Lumazine synthase (6,7-dimethyl-8-ribityllumazine synthase) is a bacterial enzyme of riboflavin biosynthesis, and here it was the target of a 65-residue minibinder.

Target sequence: MAGPLKSGKVKTNINLSRKKFAIVVAEWNAEITEALYSGAVESLIKNGVKKQNIIRKTVPGTFELTLGSLWAAEDKSISAVISLGCVIQGDTPHFDYICQAVAYGITEVNIKTKKPVIFGVLTTLNKQQAIDRAGGKYGNKGEEAALTAISMLSF

Starting binder: GTEEEERFYERLARELARELGIRRYVVFFYYDENGRIPAANVRLKSDDKVTYYRIDSRGRRRRPR

The site spans a helical face of the target, from A30 to I45, a strand from I54 to K57, and loop residues including E27, K51 and Q52. All structures and shifts in binding were computed, and none was checked by measurement. Each variant changed the binder and was compared with the running best, initially the starting design.

The first variant combined Y31F, R54Q and P64L. Binder Y31 lay against target K51 and Q52, R54 formed salt bridges with target E27 and E34, and P64 rested on target A30, E31 and E34. The variant came out far behind in the prediction, with no reliable pose. Losing the arginine's charge may have mattered, though any of the three could be responsible.

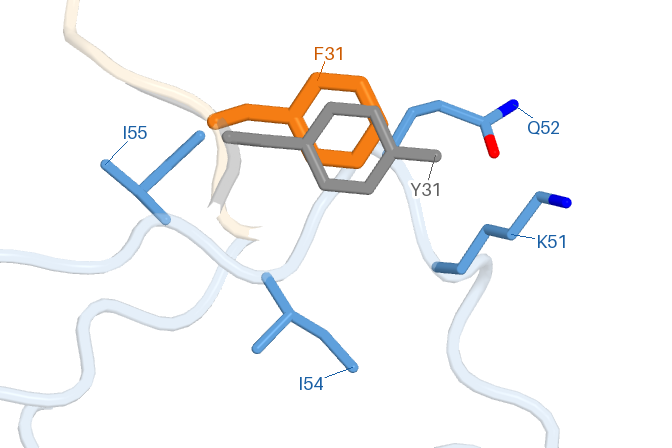
Y31F on the earlier design's pose near target K51 and Q52, with the old side chain gray, the new one orange and target residues blue. These views use one predicted model apiece and draw its polar contacts as dashes; the text counts only contacts that most of the models share.

Y30E, D32L and R54H came next. Binder Y30 hydrogen-bonded to target E34 and R56 and packed against Y37 and R56; D32 only grazed target I55, and R54 held its salt bridges. This set was expected to hurt badly, and its placement was uncertain. Trading a ring for an acid near target E34, while removing an arginine, plausibly suited this acidic patch poorly.

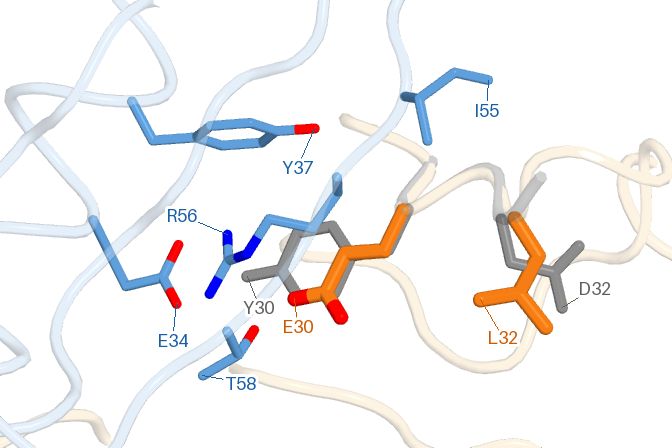
Y30E and D32L on the earlier pose, with target E34, Y37, I55 and R56.

Another variant joined F28L, Y52F and R54E. Binder F28 covered target S38, V41 and E42, Y52 touched target A35 and hydrogen-bonded to S38, and R54 paired with the target's glutamates. The changes were predicted to destabilize the complex severely, leaving no dependable pose. Repulsion between the new glutamate and target E27 and E34 is one possible cause.

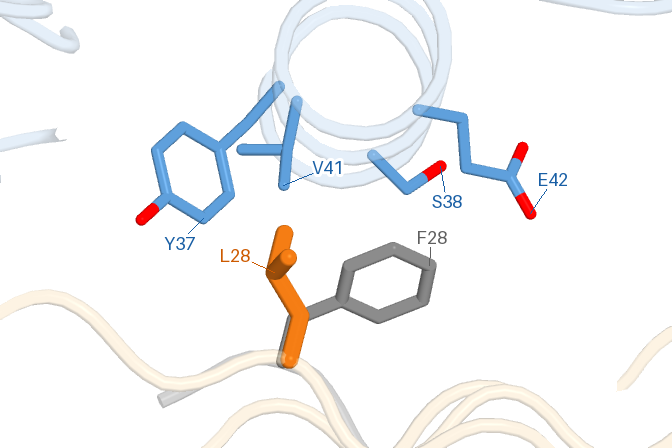
F28L on the earlier pose, facing target S38, V41 and E42.

F28V, R43H and Y52L replaced both of those aromatic residues on the target helix, along with binder R43, the salt-bridge partner of target E42. The result was expected to be a much weaker binder and could not be placed confidently. Smaller side chains may have covered the helix too thinly.

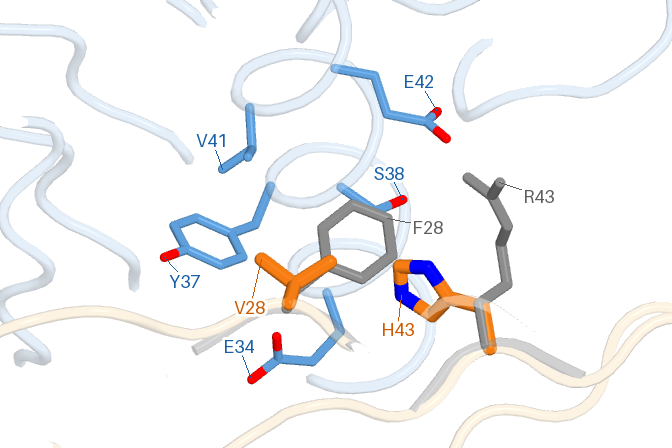
F28V and R43H on the earlier pose, near target S38, V41 and E42.

With E6A, F28N and Y31E, the changes reached the binder's first helix, where E6 paired with target K51, as well as the rings lying on target V41 and Q52. Affinity was predicted to fall steeply, and no clear pose emerged. Lost packing and a lost charge pair could both have contributed.

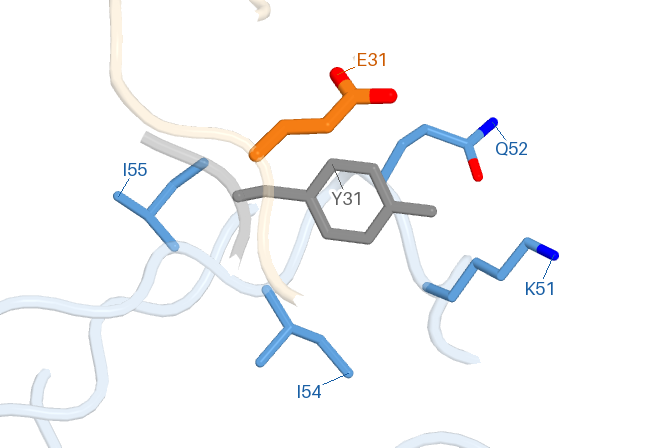
Y31E on the earlier pose, beside target K51 and Q52.

R43N and P64I altered the binder's partner for target E42 and the proline seated on target A30, E31 and E34. The pair fell far behind in the prediction, without a trustworthy pose. Asparagine cannot form a salt bridge, and isoleucine may have loosened a tail that proline stiffened.

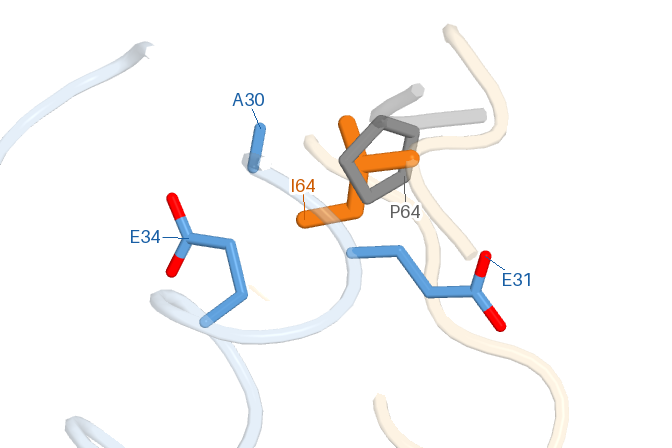
P64I on the earlier pose, against target A30, E31 and E34.

Y30F and R62L removed the hydroxyl from the binder tyrosine contacting target E34, Y37 and R56, and replaced an arginine that just brushed target E27. A large loss of affinity was predicted, and the pose was unresolved. The original contacts did not reveal which change mattered.

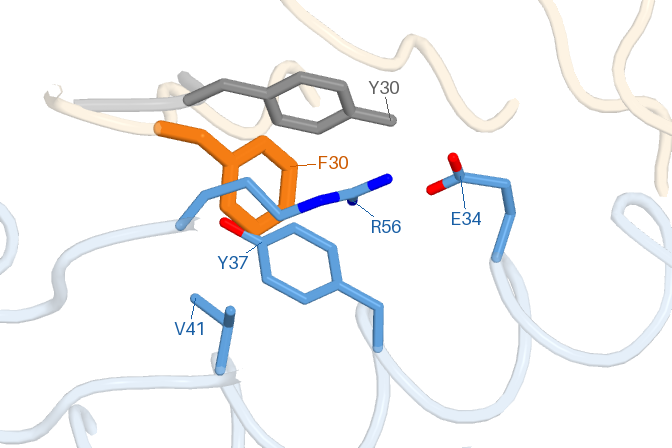
Y30F on the earlier pose, among target E34, Y37 and R56.

T2V and V26R changed binder residues in the first helix and first strand, neither in steady contact with the target. This variant came out ahead in the prediction and became the running best. R26 packed against target E42 and formed a salt bridge with it, binder N41 gained packing on target E34, and V2 stayed clear. The long, positive arginine reaching an acid that valine could not is the likeliest explanation, although it was not tested alone.

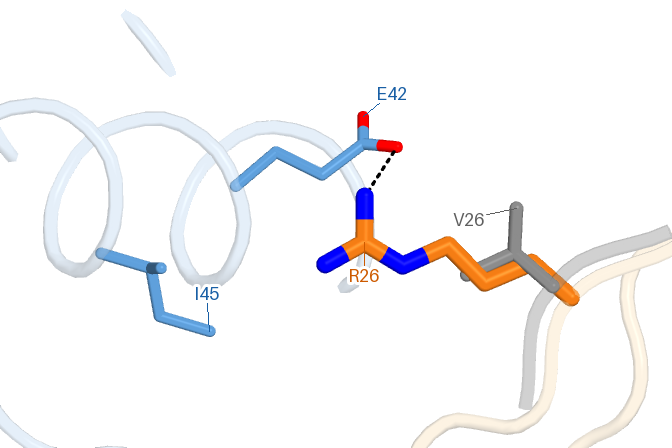
V26R beside target E42 and I45.

L44F, D47P and Y52F followed. Binder L44 and D47 had no lasting target contacts, while Y52 lay on target E34 and A35 and hydrogen-bonded to S38. The trio was predicted to stabilize the complex, and all three were carried forward. F52 kept the packing without the hydrogen bond, suggesting that the hydroxyl was dispensable. F44 and P47 made no steady target contacts, so the interface did not explain the gain.

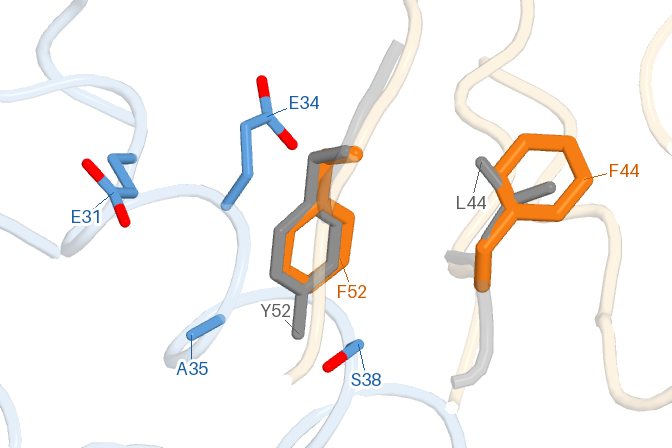
Y52F and L44F, with target E34, A35 and S38.

E6Y and R54L put uncharged residues where the binder had paired with target K51 and with target E27 and E34. They were expected to reduce affinity sharply, and no convincing pose was found. Hydrophobic side chains probably made poor partners for those charges.

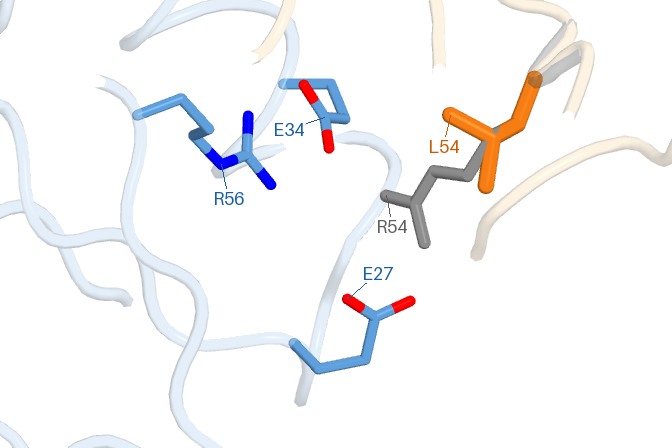
R54L on the earlier pose, near target E27, E34 and R56.

In R26E, Y31N and F52M, the residues replaced were the binder's new partner for target E42, the tyrosine on target K51 and Q52, and the ring on target E34 and A35. The prediction put this variant far behind, with an uncertain pose. Glutamate at 26 may have repelled target E42, on top of the loss of both rings.

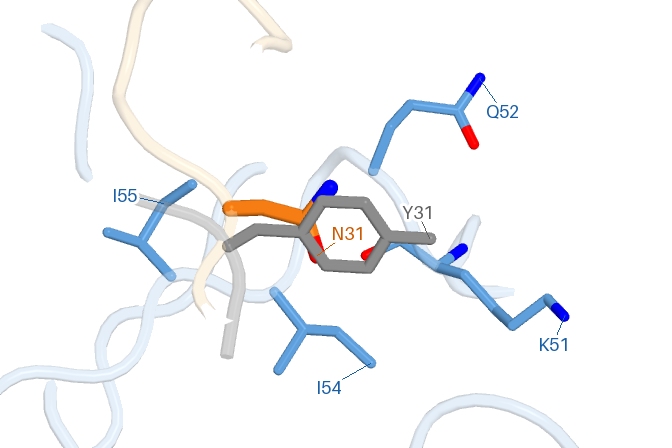
Y31N near target K51 and Q52.

R26L, Y30F and R62K revisited the binder arginine on target E42, the tyrosine on target Y37 and R56, and R62, which by now formed a salt bridge with target E27. Together they were expected to hurt greatly, and gave no reliable pose. Leucine could not have kept the charge pair with E42, but its share of the loss is unknown.

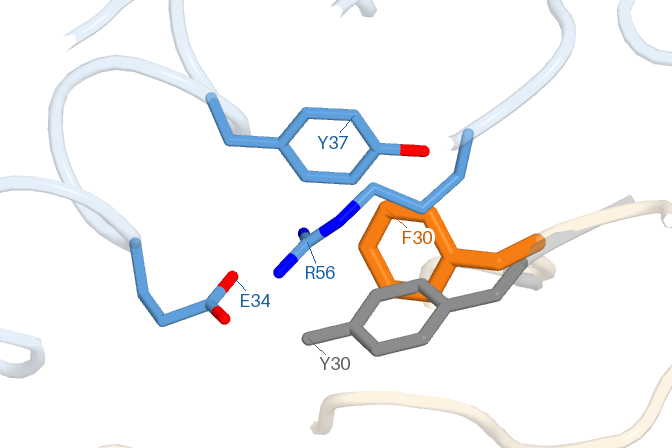
Y30F on the earlier pose, with target E34, Y37 and R56.

Y30K alone exchanged the binder ring lying on target Y37 and R56, and its hydrogen bonds to E34 and R56, for a flexible, positive chain. It was expected to be a far weaker binder, with no settled pose. Lysine probably could not replace the flat packing surface, and may have been repelled by target R56.

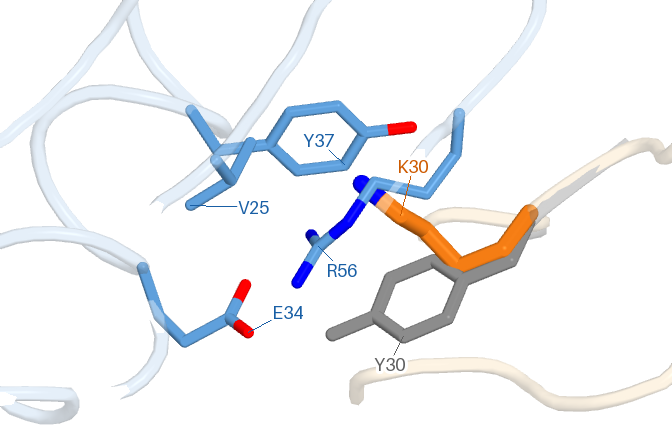
Y30K on the earlier pose, among target E34, Y37 and R56.

E33R and F52M changed the binder glutamate paired with target K57 and the ring on target E34 and A35. The variant came out behind in the prediction. R33 paired with target D75 instead, and M52 kept the ring's neighbors, but binder N41 lost its packing on target E34. Either the new salt bridge or methionine's fit may have been a poorer substitute.

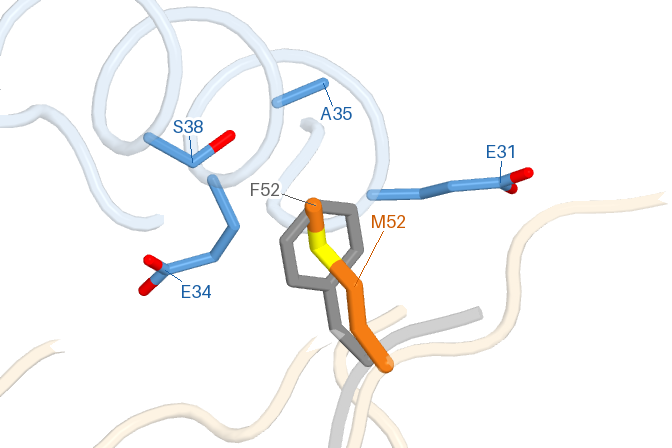
F52M against target E34, A35 and S38.

Y30F returned with R62D, removing the binder hydroxyl near target E34 and R56 and reversing the charge paired with target E27. Predicted affinity was about the same, and the running best stayed. F30 still packed on target Y37 and R56, while D62 made no steady contact. Binder R43 traded its salt bridge with target E42 for packing on A35, F52 reached target A30, and R26 and N41 lost some packing. Phenylalanine at 30 was evidently tolerable here, so its earlier losses probably depended on the accompanying changes.

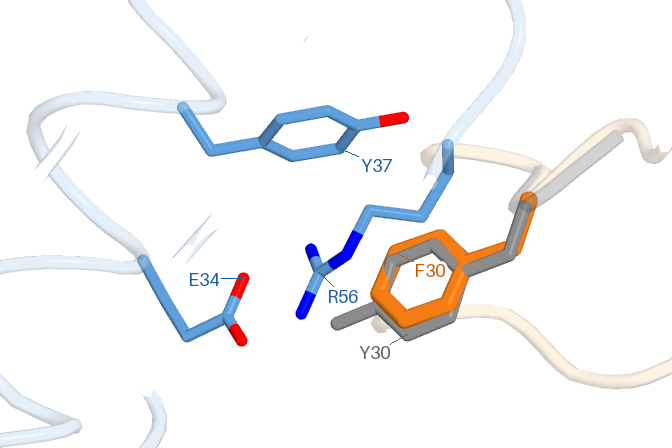
Y30F beside target E34, Y37 and R56.

Y30D placed a short acid at the same binder position, where tyrosine touched target E34, Y37 and R56. It was predicted to destabilize the complex greatly. D30 hydrogen-bonded to target Y37 and formed a salt bridge with R56, but no longer packed on Y37 or bonded to E34, and binder R54 lost its link to target E27. With either charge faring badly, the ring seems to be what this position needed.

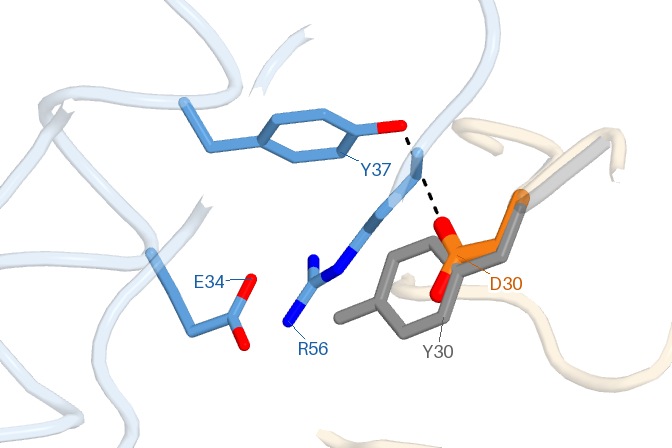
Y30D with target E34, Y37 and R56.

N41L changed a residue in the binder's second strand that both hydrogen-bonded to and packed against target E34. It was expected to enhance affinity and was kept. Leucine retained the packing without the hydrogen bond, perhaps because it fitted better against the nonpolar stem of the glutamate, whose charge still had binder R54 as a partner.

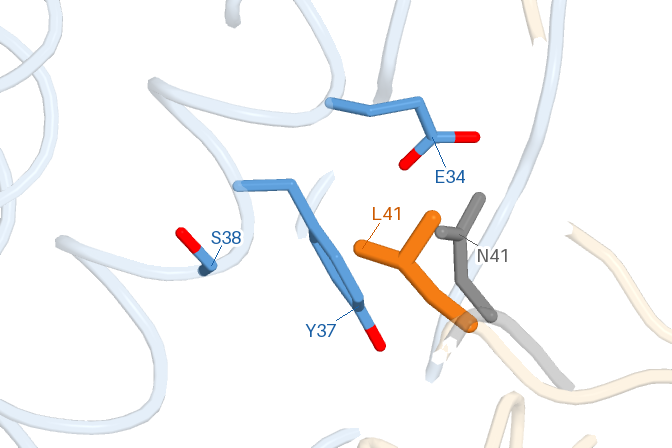
N41L near target E34, Y37 and S38.

That variant was the overall best, carrying T2V, V26R, N41L, L44F, D47P and Y52F. It came out far ahead of the start in the prediction, with a confidently modelled interface.

Final binder: GVEEEERFYERLARELARELGIRRYRVFFYYDENGRIPAALVRFKSPDKVTFYRIDSRGRRRRPR

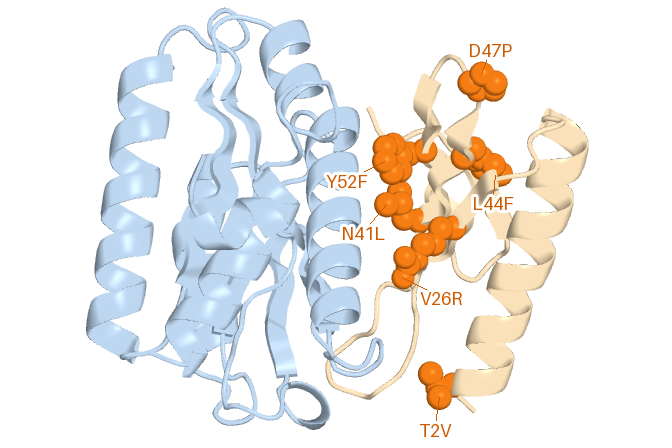
The final complex, with the target pale blue, the binder pale orange and side chains that differ from the start as orange spheres.

For this target, the predictions favor a nonpolar core surrounded by matched charges. The clearest preferences are an aromatic ring at binder position 30, against target Y37 and R56, and leucine over asparagine at 41, against target E34. Support for the rest comes from combined changes: binder F28 and F52 on the target helix, Y31 on target K51 and Q52, and P64 by target A30 and E31. Binder arginines at 26 and 43 suit target E42, another at 54 suits E27 and E34, and glutamates at 6 and 33 suit target K51 and K57. The predictions argue against putting a charge at 30, shrinking the interface rings or giving up R54, whereas the side-chain hydrogen bonds at 41 and 52 appear expendable.